Side-chain swaps in a minibinder against a CMP deaminase

The target is a CMP deaminase from Candidatus Saccharibacteria.

Target sequence: MLTRAEFAQTGQSPDVIDIAMIAAFKVALQSKDPSSQTGAVILGQTGDIIGVGFNGTPRGVKDTKPRRTDRETKLRFYEHAERRAIAQAARLGQATWRACLVSPWVGCTECDRMIIESGIRHVVRFPVVYGDDHWGESIRFGDELMREAGVTVYEDTFDHLSLPPLRRGGKSWVPGEQ

Starting binder sequence: MKKKELIHPPMVPVYESDDAEDLDKEVIIVVEAYLEENGKKDADVYFEVVDKPKNDKEVLEAVAEALKKLREEN

Structure prediction before any mutation:
Amino acid sequence: MLTRAEFAQTGQSPDVIDIAMIAAFKVALQSKDPSSQTGAVILGQTGDIIGVGFNGTPRGVKDTKPRRTDRETKLRFYEHAERRAIAQAARLGQATWRACLVSPWVGCTECDRMIIESGIRHVVRFPVVYGDDHWGESIRFGDELMREAGVTVYEDTFDHLSLPPLRRGGKSWVPGEQ
Amino acid sequence: MKKKELIHPPMVPVYESDDAEDLDKEVIIVVEAYLEENGKKDADVYFEVVDKPKNDKEVLEAVAEALKKLREEN
Repeated sequence: MLTRAEFAQTGQSPDVIDIAMIAAFKVALQSKDPSSQTGAVILGQTGDIIGVGFNGTPRGVKDTKPRRTDRETKLRFYEHAERRAIAQAARLGQATWRACLVSPWVGCTECDRMIIESGIRHVVRFPVVYGDDHWGESIRFGDELMREAGVTVYEDTFDHLSLPPLRRGGKSWVPGEQ
Repeated sequence: MKKKELIHPPMVPVYESDDAEDLDKEVIIVVEAYLEENGKKDADVYFEVVDKPKNDKEVLEAVAEALKKLREEN
């Protein structure tokens, strides 16, 4: 894990990262997921936003209440914010090579494999709680993949940003309050 | 009268709509970041759904309109 100062030394602008994190939260607010809202913003090598995504149904697939109410059904219809953002960059012909992916939460093993394959070099996220359960093992394994592939990870609580609450675990989550 | 001083030029990505009802449309996102009086960074983020521009001039016009709407709302 990189500190903010170490991350700045990689050539990534901390100010641009801060803006992208705010944007990721506000993109996440568009998610209708009753359980968790997440968003992702991809910054190209020049610091421009080249892709955005929030968790939801794939492009062109209706996001209806019946499809998101039952958990098993929702998991079949819903795509992750990270993968939607990467696919959007691809549709727009934007190079993700050495790009930076910014999201409040990253990432299960499946998303991390796509992050690696897309050529993304940097990931920015909030600190992960590995301690359980359903997601902890998947995230821990994905972190090993990213480390081995040379993807840098910068974690921060971003206490210097004004960030809106997001839904997590069916409840309002306020950054910095747990 | 307060005015916001941006800490970065506006970021204005444009992408295809993902909404099944609007697949032939584009979404313009406007991100304008500023420093709040309490010392924290925040941003106004605006989403504008527009008809697909036919040329570069229409792209610029759509971006200009989205910026105007964001500023009127603030």

All structures and binding outcomes here are computational predictions, and none has been measured.

The first mutant, E16P/A20P, is predicted to bind better than the starting binder. Pro16, in the first strand, gives up glutamate's salt bridge to the target's Arg59 and rests against Leu92. In the following loop, Pro20 keeps alanine's contacts with the target's Gly60 and Lys62 and adds Val61. Proline restricts the backbone and offers a nonpolar ring, so either stiffening or packing could explain the gain. Both swaps are carried forward.

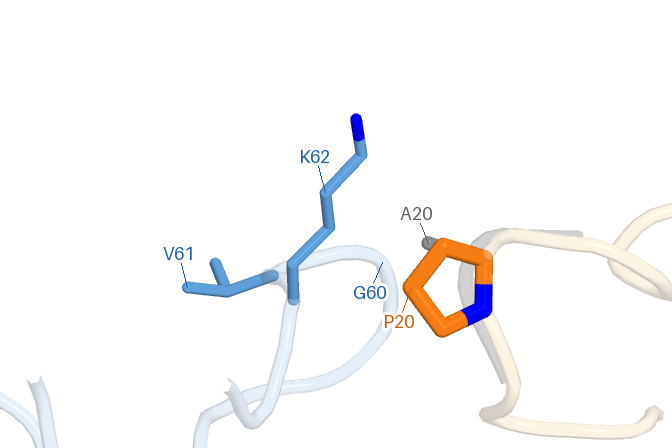
A20P beside the target's Gly60, Val61 and Lys62, with the old side chain gray, the new one orange and target residues blue. Dashes in these pictures mark polar contacts in a single prediction; the discussion ignores those that don't recur across predictions.

With P20I/K40V/A43T/F47R, the modelled interaction gets much weaker than in the best design so far. The binder has no reliable placement, so only the former contacts can be read. Besides removing Pro20, the swaps disturb the third strand, where Lys40 lay against the target's His160 and Leu161, Ala43 against Ile22, and Phe47 against Val27 and Gln30. Arginine may suit Val27 poorly, but no swap can be singled out.

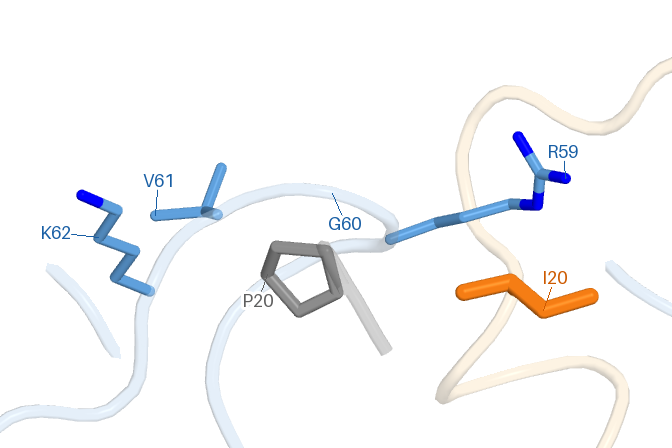
P20I laid onto the earlier design's pose, with the target's Arg59, Gly60, Val61 and Lys62.

H8K is predicted to impair binding severely. This binder loop position still touches the target's Ile19 and now reaches Val16, while the binder's Tyr15 loses contact with Leu92. A charged lysine may suit that nonpolar patch less than a histidine ring does, though these modest changes do not explain so large a drop.

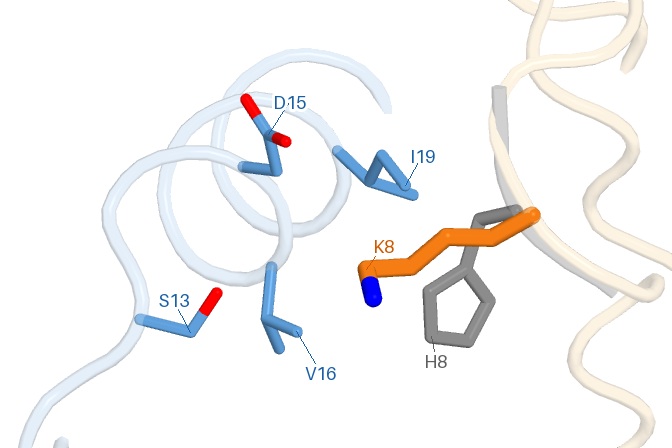
H8K near the target's Ser13, Asp15, Val16 and Ile19.

Next, P16E/P20A/E26D/D42A is far inferior by the score. The restored Glu16 pairs with the target's Arg59 and Arg91, while the binder's Asp18 loses its salt bridges to both, suggesting that the acids compete. Ala20 and Asp26 make no lasting contact, and Ala42 cannot keep aspartate's salt bridge to the target's Lys26. New contacts from the binder's Tyr15 to the target's Ile49, Ile50 and Gly51 evidently do not compensate.

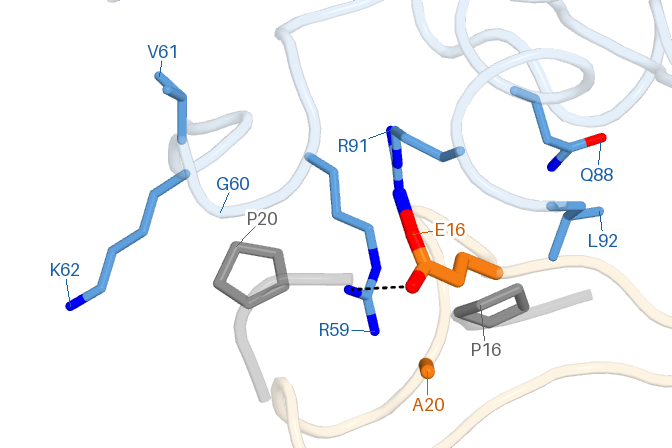
P16E and P20A with the target's Arg59 to Lys62, Gln88, Arg91 and Leu92.

The mutant V31D/E36D/K41P/D42E is predicted to bind much worse. Its position on the target is uncertain. Previously, the binder's Val31 touched the target's Ala23, Glu36 hydrogen-bonded to Ser162, and Asp42 paired with Lys26. Lys41 formed salt bridges to the target's Asp15 and Asp18, and backbone hydrogen bonds to His160 and Ser162. Proline lacks both the charge and the amide hydrogen for that role, making it one plausible cause among several.

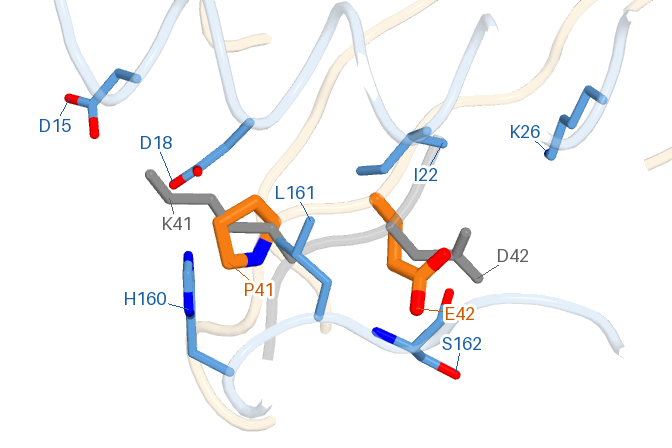
K41P and D42E with the target's Asp15, Asp18, Ile22, Lys26 and His160 to Ser162.

I29M is predicted to improve binding. In the binder's second strand, isoleucine touched the target's Val52, whereas methionine reaches Val27. The contact remains hydrophobic, and the longer, more flexible side chain may fit this surface more easily. Met29 joins the two prolines in the best design so far.

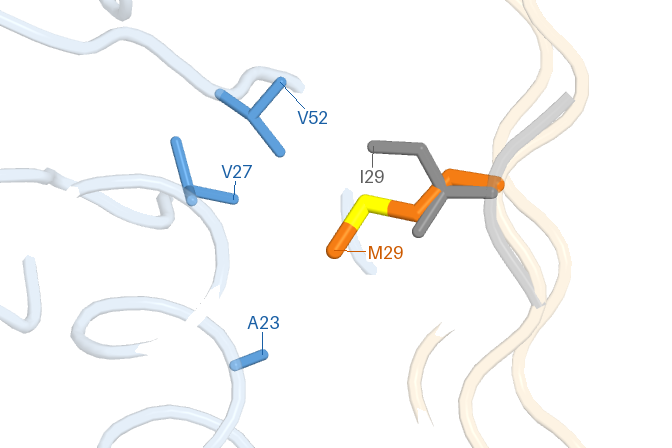
I29M among the target's Ala23, Val27 and Val52.

After S17Q/D18V, the modelled interaction weakens sharply. The binder's Asp18 had formed salt bridges with the target's Arg59, Arg84 and Arg91 and a backbone hydrogen bond with Gly60, while the Ser17 backbone bonded to Arg59. Neither replacement holds a steady contact, and the binder's Leu23 also lets go of Arg59. Taking an acid out of an arginine cluster is the likeliest cause, although Gln17 may contribute.

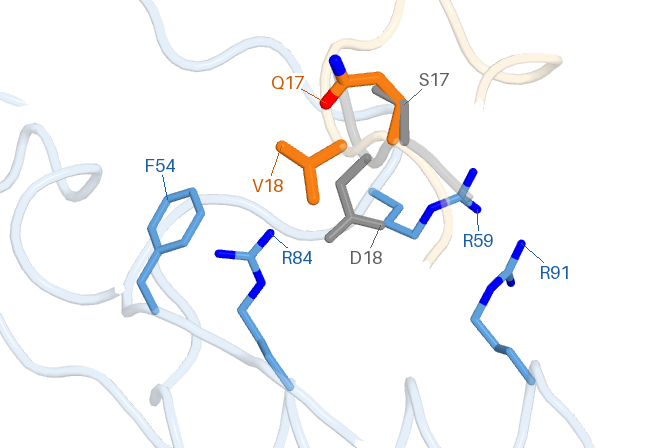
S17Q and D18V with the target's Phe54, Arg59, Arg84 and Arg91.

On its own, D42A is predicted to bind far worse. The binder no longer settles into a dependable pose. Asp42, in its third strand, had paired with the target's Lys26 and leaned on Ser162. Alanine's methyl group offers lysine neither a charge nor a hydrogen bond, so this polar link appears important. The same swap may account for much of the loss in the earlier mutant that contained it.

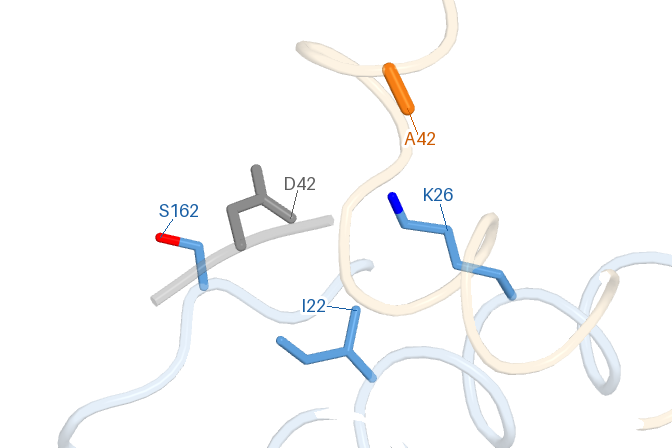
D42A laid onto the earlier design's pose, with the target's Ile22, Lys26 and Ser162.

By the score, Y15F/L23I/E36D/V45N is greatly inferior. Phe15 keeps tyrosine's contacts with the target's Val52 and Gln88 and touches Leu92, and Asn45 stays against Lys26. However, Ile23 only grazes the target's Arg59, and the shorter Asp36 loses the hydrogen bond to Ser162. The binder's Pro20 and Phe47 also slip off Val61 and Val27, respectively. Similar chemistry, it seems, does not guarantee the same shape or reach.

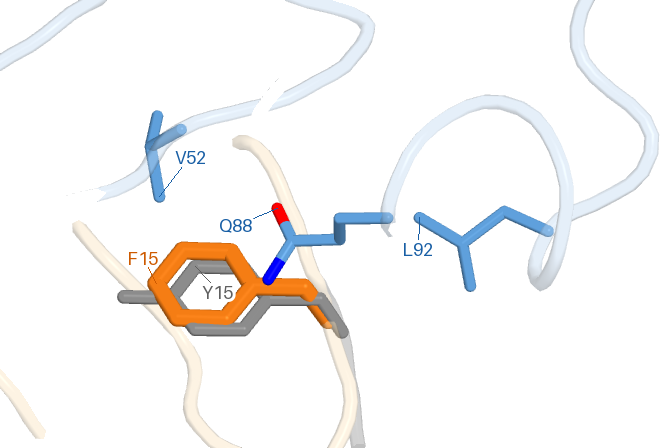
Y15F beside the target's Val52, Gln88 and Leu92.

P20K/K41P weakens the modelled interaction. Lys20 touches only the target's Lys62, a like charge. Pro41 keeps contact with Leu161 but loses the salt bridges to the target's Asp15 and Asp18 and the backbone bonds to His160 and Ser162, and the binder's Lys40 comes away from Leu161. Either swap could be costly. The drop is smaller than in the earlier Pro41 mutant, so Pro41 probably does not explain that whole loss.

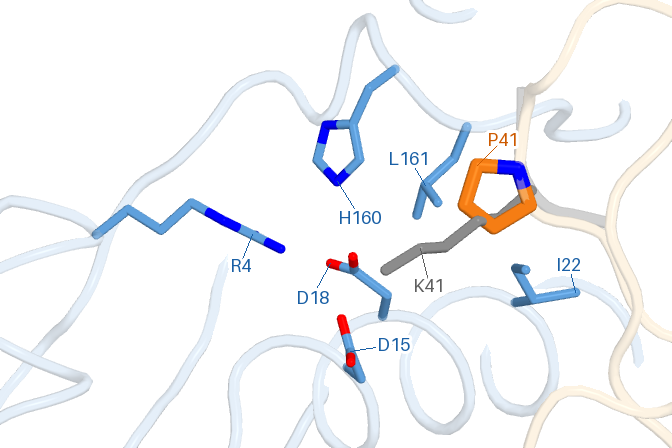
K41P with the target's Arg4, Asp15, Asp18, Ile22, His160 and Leu161.

The pair Y15S/D42I is predicted to impair binding heavily. No trustworthy arrangement of the complex emerges. Serine is too small to cover the target's Val52 and Gln88 as the tyrosine ring did, and isoleucine cannot hydrogen-bond to Lys26. Since alanine at binder position 42 was already damaging alone, the cost of losing Tyr15 remains unknown.

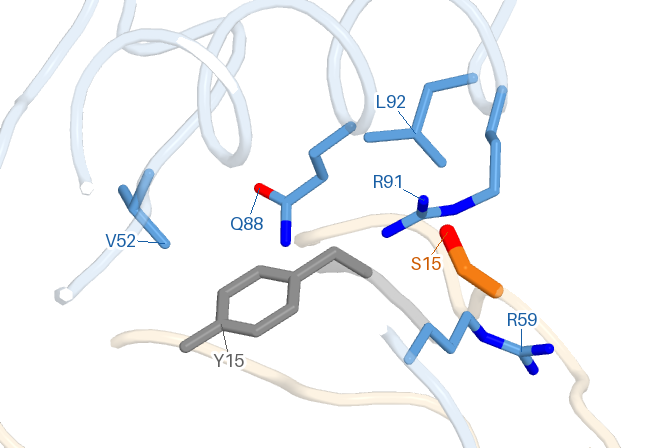
Y15S laid onto the earlier design's pose, with the target's Val52, Arg59, Gln88, Arg91 and Leu92.

For M29P/E36M/K41L/D42E, predicted binding is much worse. The model cannot place this binder with confidence. Proline may distort the second strand where Met29 met the target's Val27, while Met36 and Leu41 remove the polar groups that engaged the target's Ser162, Asp15 and Asp18. Glu42 keeps its charge but is longer than aspartate. The separate effects cannot be untangled.

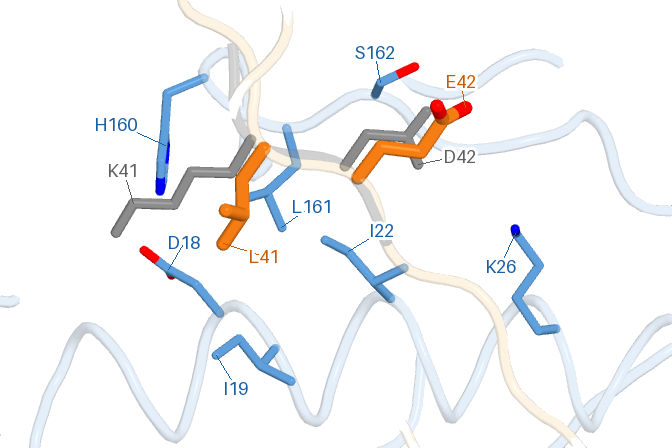
K41L and D42E with the target's Asp18, Ile19, Ile22, Lys26 and His160 to Ser162.

P13L/P53L/E61K/E73K strengthens the modelled interaction. In the first strand, Pro13 touched only the target's Ile49, whereas Leu13 also spreads over Ile50, Gly51, Val52 and Leu92. The binder's Met11 gains contact with Asp48, Met29 shifts from Val27 to Ile49 and Val52, and Pro16 eases off Leu92. Leu53 in a loop and Lys61 and Lys73 in the helix make no steady target contact. Broader hydrophobic packing by Leu13 is a reasonable explanation, but it is not tested alone. All four swaps are carried forward.

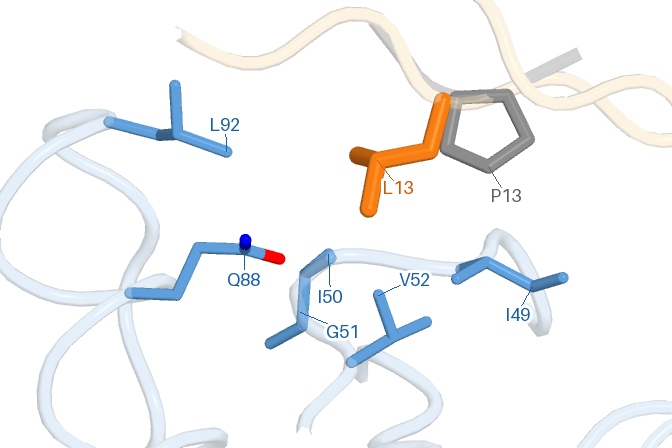
P13L with the target's Ile49 to Val52, Gln88 and Leu92.

Against this updated design, P16V/V31E is far inferior by the score. The binder's placement becomes uncertain, although both original residues made only light contact: Pro16 with the target's Arg59 and Leu92, and Val31 with Ile19, Ala23 and Ile49. Glutamate would put a charge on that nonpolar surface, as aspartate would have earlier, but losing proline's rigidity could also matter.

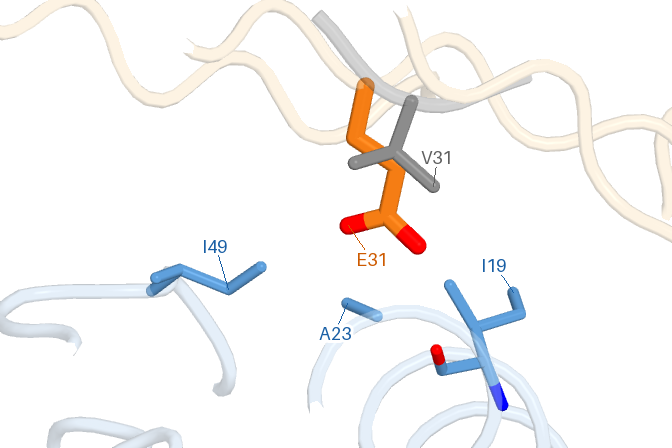
V31E facing the target's Ile19, Ala23 and Ile49.

L23T is predicted to bind worse. In the binder's loop, Leu23 lay against the target's Arg59 and Gly60 and hydrogen-bonded to Arg59 through its backbone. Threonine keeps none of this. Like the isoleucine tried earlier, it branches next to the backbone, which suggests that leucine's shape helps seat the loop.

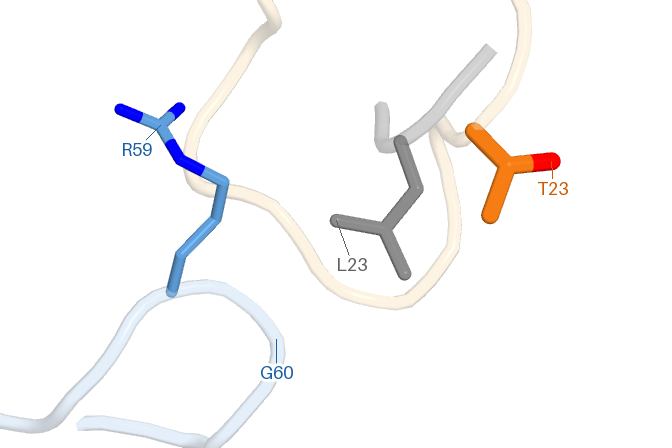
L23T beside the target's Arg59 and Gly60.

D42N leaves predicted binding about the same. Asparagine replaces the salt bridge to the target's Lys26 with a hydrogen bond and still touches Ser162. Set beside the alanine result, this suggests that the position needs a hydrogen-bond acceptor more than a negative charge. With no clear gain, Asp42 stays.

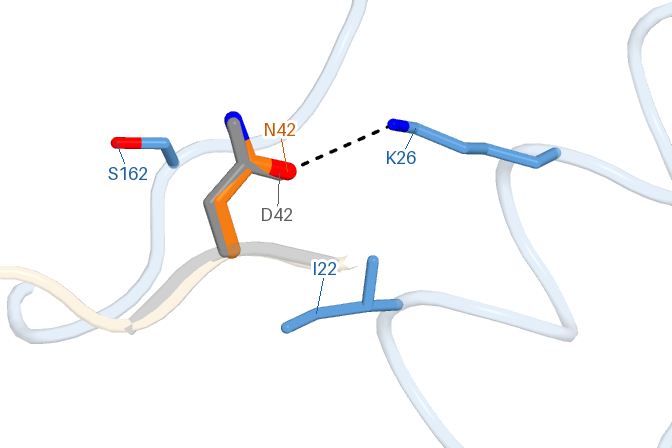
D42N with the target's Ile22, Lys26 and Ser162.

The best design overall carries P13L/E16P/A20P/I29M/P53L/E61K/E73K. It is predicted to bind far better than the starting binder, with a confidently modelled interface.

Final binder sequence: MKKKELIHPPMVLVYPSDDPEDLDKEVIMVVEAYLEENGKKDADVYFEVVDKLKNDKEVLKAVAEALKKLREKN

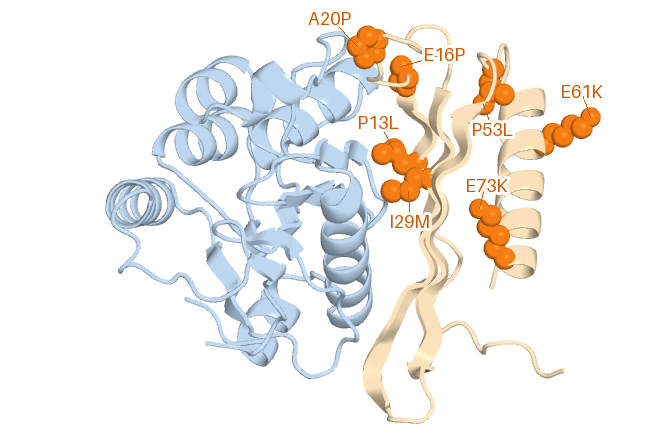
The final complex, with the target pale blue, the binder pale orange and side chains that differ from the start as orange spheres.

For this target, the predictions favor hydrophobic packing flanked by polar anchors. Binder Leu13, Tyr15 and Met29 cover the target's Ile49 to Val52 stretch, with the first two also reaching Leu92, and Phe47 rests on Val27. Prolines at binder positions 16 and 20 are favored as a pair, and Leu23 suits the target's Arg59 and Gly60. The anchors are an acid at binder position 18 for the target's Arg59, Arg84 and Arg91, lysine at 41 for its Asp15 and Asp18, and aspartate or asparagine at 42 for its Lys26.

Single swaps argue most directly against lysine in place of the binder's His8, threonine at 23 and alanine at 42. Combined swaps suggest, less certainly, avoiding acids at 31, a shortened or nonpolar side chain at 36, and proline at 41, where the backbone pairs with the target.